# Antibody swaps against a DUF1778 domain-containing protein

The target was a DUF1778 domain-containing protein from Betaproteobacteria.

Target sequence: MTASTEISERAMAVVGESTGTFMLGKELDILMAERARLLKVAGAAAQFVALMESRALPQSVATEAELLAETVNALPEDTLRDALASITRAK

Starting antibody Fv, numbered sequentially along each chain: VH: EVQLVQSGAEVKKPGSSVKVSCKASGGISRLSVISWVRQAPGQGLEWMGAIVLINGVTNYAQKFQGRVTITADESTSTAYMELSSLRSEDTAVYYCARRRIGKRNLQYWGQGTLVTVSS VL: NFMLTQPHSVSESPGKTVTISCTRSSGSITSSYVQWYQQRPGSAPTTVIYENNKRPSGVPDRFSGSIDSSSNSASLTISGLKTEDEADYYCQSDDSETNYIIFGGGTKLTVL

Modelled complex:
Amino acid sequence: MTASTEISERAMAVVGESTGTFMLGKELDILMAERARLLKVAGAAAQFVALMESRALPQSVATEAELLAETVNALPEDTLRDALASITRAK
Amino acid sequence: EVQLVQSGAEVKKPGSSVKVSCKASGGISRLSVISWVRQAPGQGLEWMGAIVLINGVTNYAQKFQGRVTITADESTSTAYMELSSLRSEDTAVYYCARRRIGKRNLQYWGQGTLVTVSS
Amino acid sequence: NFMLTQPHSVSESPGKTVTISCTRSSGSITSSYVQWYQQRPGSAPTTVIYENNKRPSGVPDRFSGSIDSSSNSASLTISGLKTEDEADYYCQSDDSETNYIIFGGGTKLTVL
Repeated sequence: MTASTEISERAMAVVGESTGTFMLGKELDILMAERARLLKVAGAAAQFVALMESRALPQSVATEAELLAETVNALPEDTLRDALASITRAK
Repeated sequence: EVQLVQSGAEVKKPGSSVKVSCKASGGISRLSVISWVRQAPGQGLEWMGAIVLINGVTNYAQKFQGRVTITADESTSTAYMELSSLRSEDTAVYYCARRRIGKRNLQYWGQGTLVTVSS
Repeated sequence: NFMLTQPHSVSESPGKTVTISCTRSSGSITSSYVQWYQQRPGSAPTTVIYENNKRPSGVPDRFSGSIDSSSNSASLTISGLKTEDEADYYCQSDDSETNYIIFGGGTKLTVL
């Protein structure tokens, strides 16, 4: 290993570390965007389940409605709060 | 765990109103439906109405329509039931009970609040 | 808009089995879930059966629930009766059109 080779290896390590931090930032941005879209689905689902308290549904969708209620009820409270906030209606 | 703690006993005159509170000591999920159920001395359970916390929609038993108002304050995790135009036959223990949307089990009950209506 | 009818009282000896019936007056018993609540004197009700035949955590397996569509009824069965089972028992269902909660009239269980 020459001194030039060691300098190159250290430089590649620094670039690798900076590239790793950049890629983590990009992955986080992607995950946050996906989370935002899923929160809207979850919020809409929660509102729909709440409306079932005041409306009868056709028996033909009873199984799907029960599954939706189960999955909504499994949401952590903080996630539910964010989900409901994400679907705020326009005036 | 989740505990529902209700306000204390009240003695009321006919024609007046009563407002009973029900606080969830561990906080209350927005997926909750709060029902109010009363029980006259020596008698059975009678459902009065409910509120869905997500959207604030209420559903009142026909017998109480026009006399009962059920509300909730999310910031304090407290539900309220107000019954107006009290009569002696409204003497009862008033319970709050919680279920979740899409579920039918009244899983948690408050300790009950005795309301006595007498002259 | 239906009624749930229970026997006013039942009694049985410790160690024996009792069944409490809950008959729906109109519409099918199978159109909504049935819950069962136990209420001891001076206390709030507690769930012993939900969704027809499920037990909450902490409820002994000697408590069981069933549905009989031919008689349009639900039943609570308590085997191996203990004196602490002495209480009032209420069945409950809901009207799927109105979402009203309907309670049965209640059954006083005496263990002697």

All structures and outcomes here were computed, and none was checked by experiment.

## Candidate 1: heavy S29R and light Y33W

Were heavy S29R and light Y33W adopted, the target was predicted to be held more weakly. In the starting design, heavy Ser29 in CDR-H1 hydrogen-bonded to target Glu77, and light Tyr33 in CDR-L1 to target Glu66. Both swaps replaced a hydroxyl-bearing side chain with a larger one, but the variant could not be placed reliably, leaving the cause unclear. The starting design remained the incumbent.

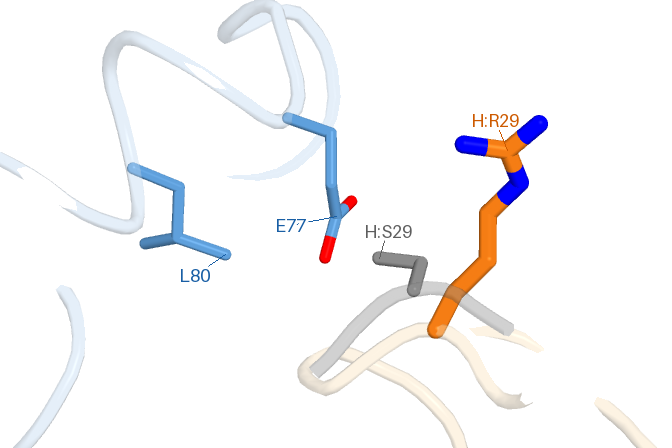
Heavy S29R near target Glu77 and Leu80, with the old side chain gray, the new one orange and target residues blue. Dashes in these pictures mark polar contacts in a single prediction; the text follows the consensus of the predictions, so the two can differ.

## Candidate 2: heavy V52T and light N99V

Once heavy V52T and light N99V were introduced, predicted binding became neither appreciably tighter nor weaker. Heavy Val52 in CDR-H2 had rested against target Glu53, which threonine only grazed. In CDR-L3, light Val99 gave up the asparagine's hydrogen bond to the target Glu53 backbone but lay against target Glu53 and Ser54, perhaps offsetting the loss. Neither swap was kept.

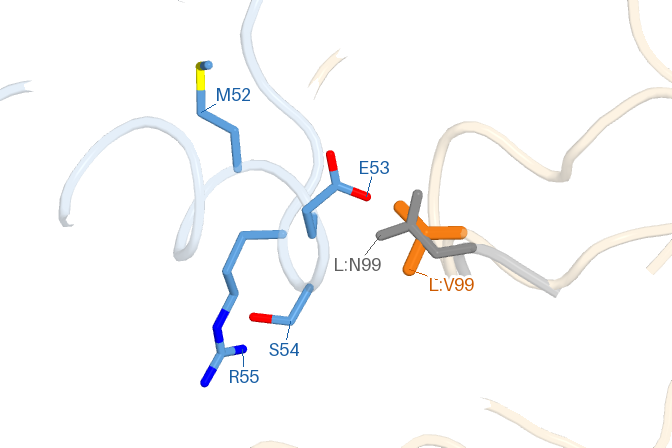
Light N99V beside target Met52, Glu53, Ser54 and Arg55.

## Candidate 3: heavy I54L and heavy V57I

The modelled interaction between the target and the variant with heavy I54L and V57I benefited. In CDR-H2, heavy Leu54 kept the isoleucine's contacts with target Ala46, Ala50 and Leu84 and added Gln47. Heavy Ile57 brushed target Leu51 and Ser54, where valine had made no lasting contact.

Elsewhere, heavy Ile101 gained target Ala50, while heavy Arg30 lost its backbone hydrogen bond to target Glu77. Different branching and slightly greater reach probably fitted this largely nonpolar surface better, though neither swap was tested alone. Both entered the incumbent.

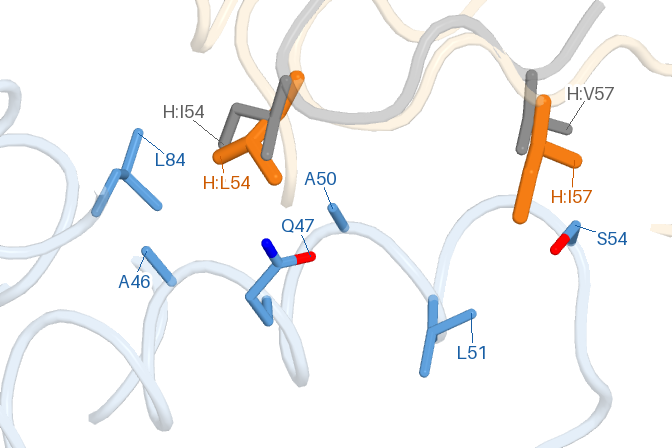
Heavy I54L and V57I with target Ala46, Gln47, Ala50, Leu51, Ser54 and Leu84.

## Candidate 4: heavy L54F and light S96P

With heavy L54F and light S96P adopted, the target was expected to be held far more weakly. Heavy Leu54 had occupied the patch around target Ala46, Ala50 and Leu84, while light Ser96 in CDR-L3 only skimmed target Ala56. No dependable binding geometry emerged. The rigid ring may have fitted poorly, or proline may have distorted the light loop. The incumbent stayed.

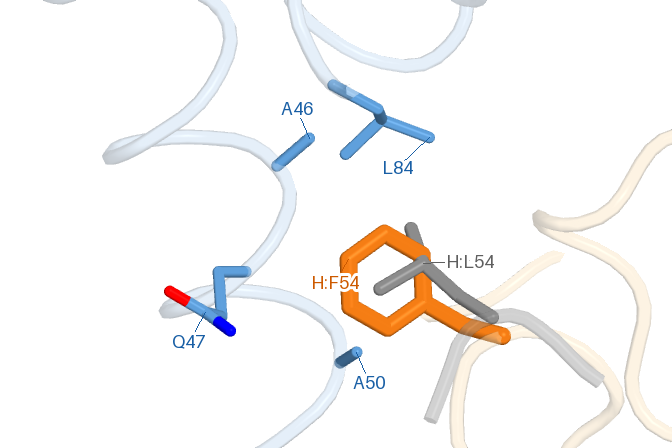
Heavy L54F among target Ala46, Gln47, Ala50 and Leu84.

## Candidate 5: heavy G102P and light E97D

Once heavy G102P and light E97D went in, the antibody became a far weaker binder in the prediction. Heavy Gly102 in CDR-H3 had hydrogen-bonded through its backbone to target Glu53, whereas light Glu97 hardly met target Ala56. Proline lacks an amide hydrogen and restricts the backbone, making it a plausible culprit, but there was no trustworthy complex to confirm this. Both swaps were dropped.

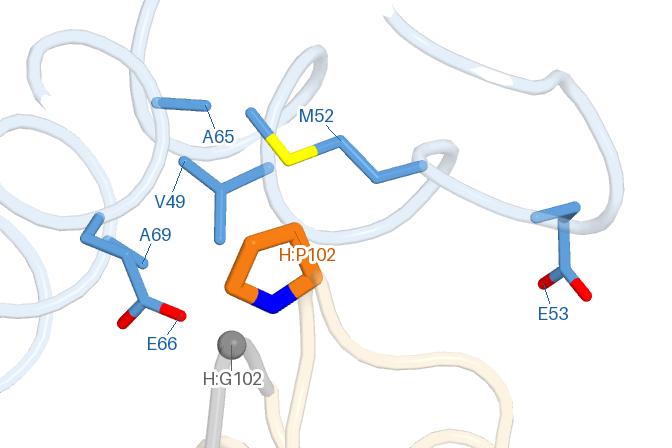
Heavy G102P with target Val49, Met52, Glu53, Ala65, Glu66 and Ala69.

## Candidate 6: heavy N55S and heavy I57T

With heavy N55S and I57T, the predicted interaction suffered. Heavy Asn55 had lightly touched target Ala50 and Leu51, and serine made no consistent contact. Heavy Thr57 still grazed target Ser54 but no longer reached Leu51. Shortening both side chains apparently removed contacts that were useful despite being faint. The incumbent was unchanged.

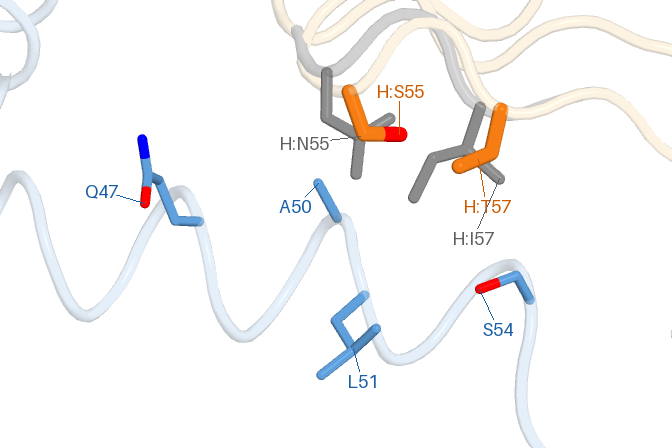
Heavy I57T and N55S near target Gln47, Ala50, Leu51 and Ser54.

## Candidate 7: heavy N55Y and heavy I101F

Were heavy N55Y and I101F adopted, the computed hold on the target would be far weaker. Heavy Ile101 had nestled against target Val49, Ala50 and Glu53, with its backbone bonded to target Asn73. Heavy Asn55 had skirted target Ala50 and Leu51. Aromatic rings may have crowded this helix face, but the variant's placement was too uncertain to tell. Neither was retained.

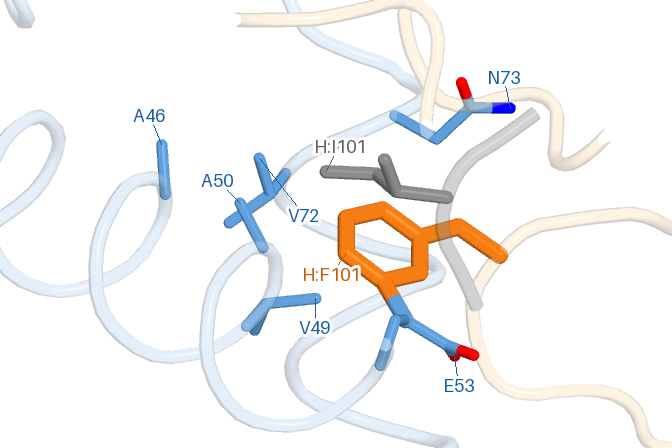
Heavy I101F with target Ala46, Val49, Ala50, Glu53, Val72 and Asn73.

## Candidate 8: heavy R100A and light N99D

Once heavy R100A and light N99D were introduced, predicted binding became far weaker, with no reliable docked arrangement. Heavy Arg100 had hydrogen-bonded to target Asn73, which an alanine side chain cannot do. Light Asn99 had bonded to the backbone of target Met52, Glu53 and Arg55. Aspartate cannot donate to backbone carbonyls, but neither could the valine tolerated earlier, so any harm from it more likely came from negative charge near target Glu53. The pair was discarded.

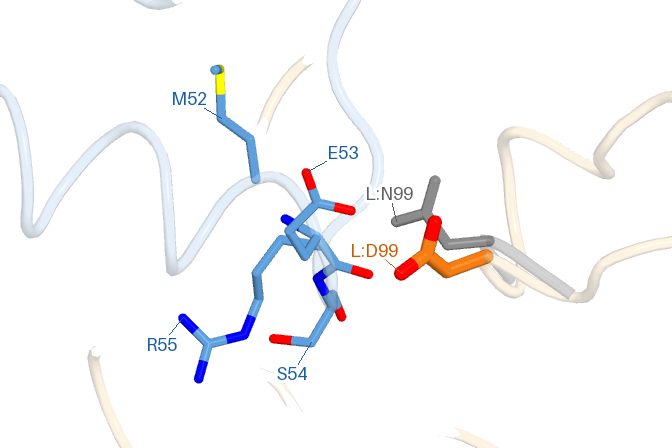
Light N99D, laid onto the earlier design's pose, beside target Met52, Glu53, Ser54 and Arg55.

## Candidate 9: heavy R30L and heavy L31T

The computed interaction between the target and the variant carrying heavy R30L and L31T benefited. In CDR-H1, heavy Arg30 had leaned on target Leu84; leucine instead met target Arg81 and restored the backbone bond to Glu77. Heavy Leu31 had covered target Val72, Asn73 and Leu80, whereas the smaller, polar threonine touched and hydrogen-bonded to Asn73.

Heavy Arg100 lost its bond to target Asn73, but heavy Glu74 in the framework gained a salt bridge to target Arg81. Removing a positive charge near that target arginine may have helped. Both swaps were carried forward.

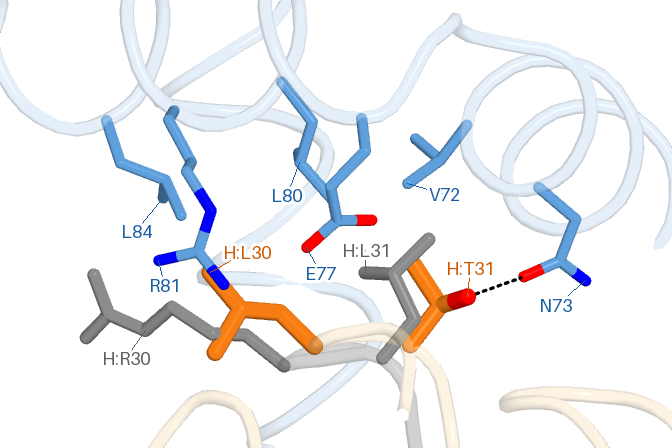
Heavy L31T and R30L with target Val72, Asn73, Glu77, Leu80, Arg81 and Leu84.

## Candidate 10: heavy G102L and light S96R

With heavy G102L and light S96R adopted, the target was predicted to be held more tightly. Heavy Leu102 preserved glycine's backbone bond to target Glu53 and added side-chain packing against target Met52, Glu53, Leu57, Ala65, Glu66 and Ala69, apparently filling vacant space. Light Ser96 had only brushed the target, whereas arginine lay against target Leu57 and formed a salt bridge with Glu66.

Heavy Asn55 also gained hydrogen bonds to target Ser54 and the Ala50 backbone, while heavy Thr31 and light Tyr33 lost theirs to target Asn73 and Glu66, respectively. This candidate became the incumbent.

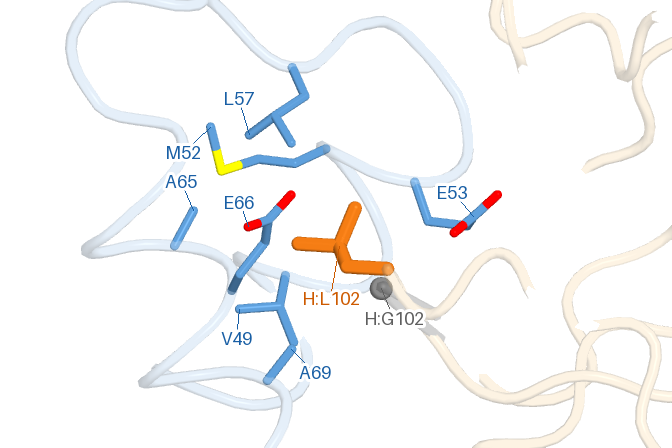
Heavy G102L among target Val49, Met52, Glu53, Leu57, Ala65, Glu66 and Ala69.

## Candidate 11: heavy T31S and heavy L54R

Once heavy T31S and L54R went in, the modelled antibody became a weaker binder. Lacking threonine's methyl group, heavy Ser31 kept target Asn73 but lost Val72. Heavy Arg54 exchanged target Gln47 for Leu80 and hydrogen-bonded to the target Ala46 backbone. That bond may not have repaid the cost of placing a charge among nonpolar residues. The incumbent stood.

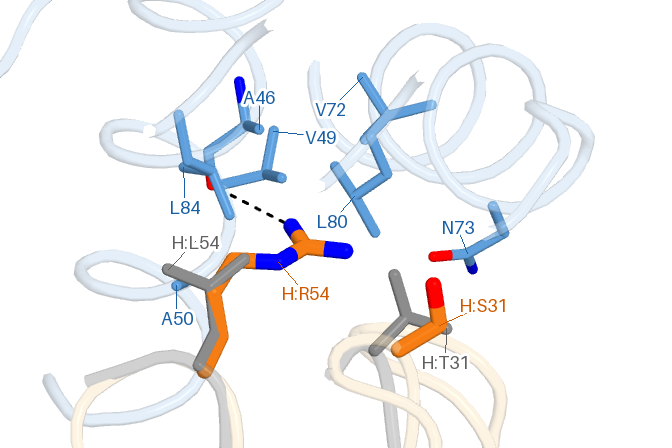
Heavy L54R and T31S with target Ala46, Ala50, Val72, Asn73, Leu80 and Leu84.

## Candidate 12: heavy R99S and heavy L102G

With heavy R99S and L102G, the predicted interaction suffered. Serine removed the salt bridge from heavy Arg99 in CDR-H3 to target Glu53. Heavy Gly102 kept its backbone bond to that glutamate but surrendered all the leucine's packing, and heavy Asn55 lost its hydrogen bonds too. This candidate alone could not separate those losses, and it was set aside.

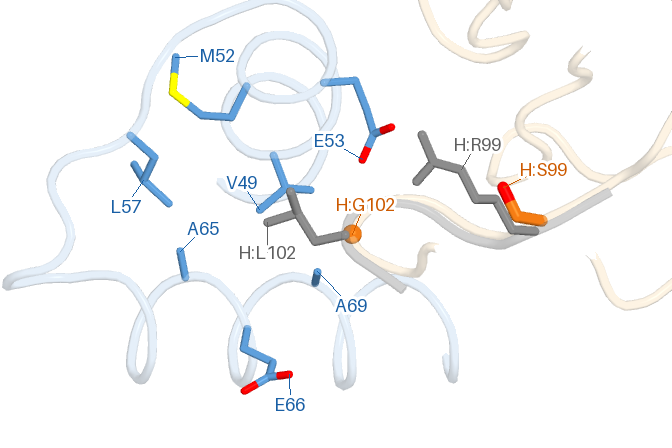
Heavy L102G and R99S with target Met52, Glu53, Leu57, Ala65, Glu66 and Ala69.

## Candidate 13: heavy T31N and heavy N55W

Were heavy T31N and N55W adopted, the target was expected to be held far more weakly. Heavy Asn31 gained hydrogen bonds to target Asn73 but lost Val72. Heavy Trp55 rested on target Gln47 in place of the bonds to target Ala50 and Ser54. Neighboring CDR-H2 contacts shifted, and heavy Ser29 lost its bond to target Glu77, suggesting that added bulk disturbed the wider fit. Neither swap was kept.

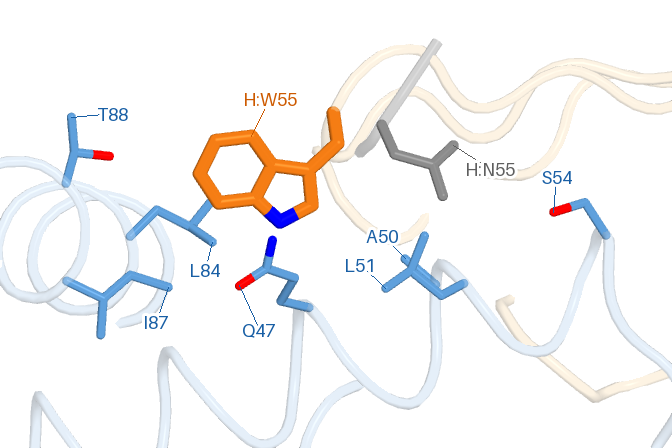
Heavy N55W near target Gln47, Ala50, Leu51, Ser54 and Leu84.

## Candidate 14: heavy I57S and heavy I101H

Once heavy I57S and I101H were introduced, computed binding became weaker. Heavy Ser57 lost the isoleucine's contact with target Ser54. Heavy His101, although more polar, retained target Val49, Ala50 and the backbone bond to Asn73. Some of the cost may have been indirect, since heavy Asn55 lost its hydrogen bonds and heavy Leu102 its packing against target Glu53. The incumbent remained.

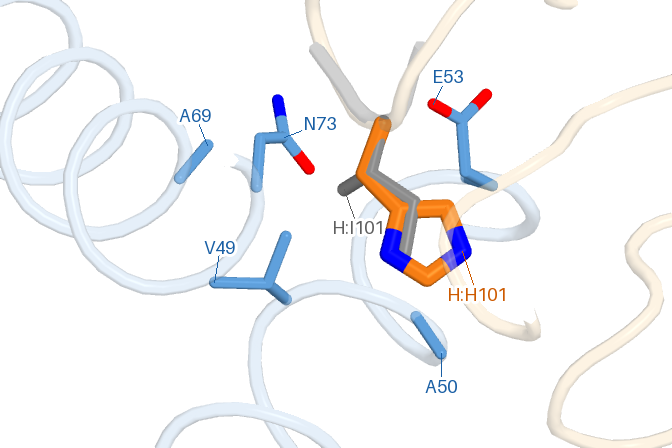
Heavy I101H with target Val49, Ala50, Glu53, Ala69 and Asn73.

## Candidate 15: heavy R99Y and light Y33L

The modelled interaction between the target and the variant with heavy R99Y and light Y33L was essentially unaffected. Heavy Tyr99 replaced the salt bridge to target Glu53 with a hydrogen bond and packing. Light Leu33 gave up only a marginal contact with target Glu66, and heavy Lys103 picked up target Glu70. These exchanges seemed to balance, and the swaps were not kept.

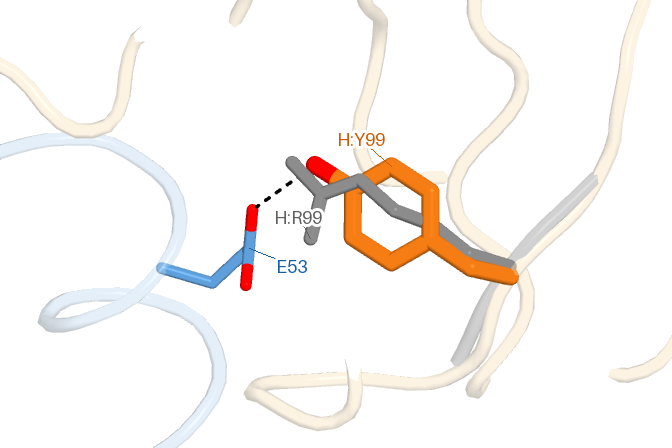
Heavy R99Y beside target Glu53.

## Candidate 16: heavy R99G and light S31D

With heavy R99G and light S31D adopted, the target was predicted to be held about equally tightly. Glycine abandoned the salt bridge to target Glu53, while light Asp31 in CDR-L1 made a backbone hydrogen bond to target Gln59, which serine had only grazed. Unless that bond compensated, the bridge contributed little, pointing to the loss of heavy Leu102 as the likelier problem in candidate 12. The incumbent stayed.

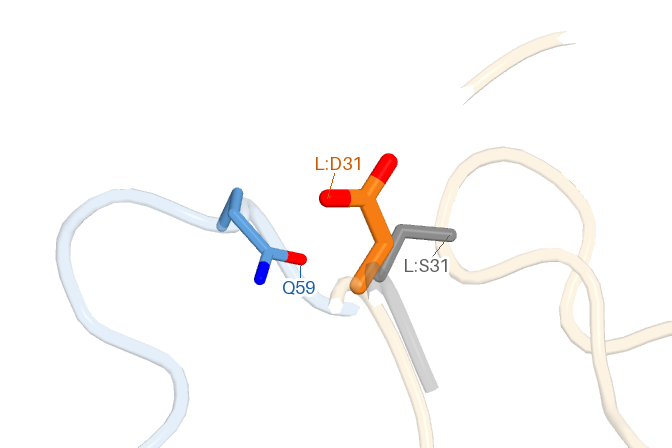
Light S31D beside target Gln59.

## The final design and what the target wanted

The best design was candidate 10, carrying heavy R30L, L31T, I54L, V57I and G102L with light S96R. It was predicted to bind far better than the start, with a confidently modelled interface.

Final sequence: VH: EVQLVQSGAEVKKPGSSVKVSCKASGGISLTSVISWVRQAPGQGLEWMGAIVLLNGITNYAQKFQGRVTITADESTSTAYMELSSLRSEDTAVYYCARRRILKRNLQYWGQGTLVTVSS VL: NFMLTQPHSVSESPGKTVTISCTRSSGSITSSYVQWYQQRPGSAPTTVIYENNKRPSGVPDRFSGSIDSSSNSASLTISGLKTEDEADYYCQSDDRETNYIIFGGGTKLTVL

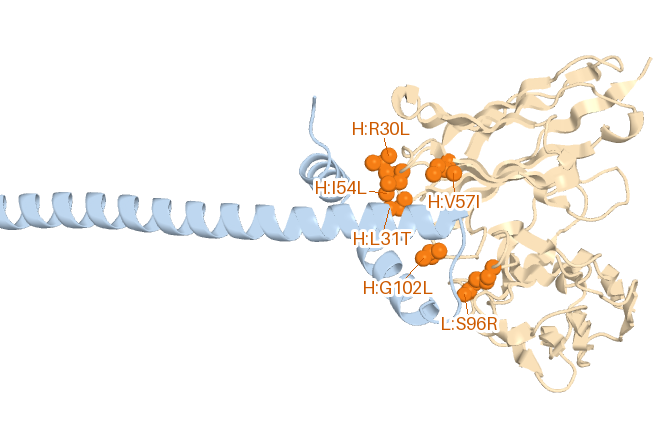
The whole final complex, with the target pale blue, the binder pale orange and side chains changed from the start as orange spheres.

The predictions favored aliphatic side chains against the target's helices: heavy Leu54 on target Ala46, Ala50 and Leu84, heavy Ile101 on target Val49 and Ala50, and heavy Leu102 between target Met52, Leu57, Ala65 and Ala69. Heavy Leu30, Thr31 and Ile57 extended the packing to target Arg81, Val72 and Ser54, respectively.

The favored polar contacts joined heavy Ser29 to target Glu77, heavy Asn55 to target Ser54, heavy Glu74 to target Arg81, and light Arg96 to target Glu66. Target Glu53 engaged heavy Arg99, heavy Arg104, the heavy Leu102 backbone and light Asn99, although heavy Arg99 and light Asn99 appeared replaceable.

Because swaps came in pairs, individual blame remained an inference. The predictions disfavored candidates with aromatic rings at heavy 54, 55 or 101, arginine at heavy 54, small polar residues at heavy 57, proline at heavy 102 or light 96, or aspartate at light 99.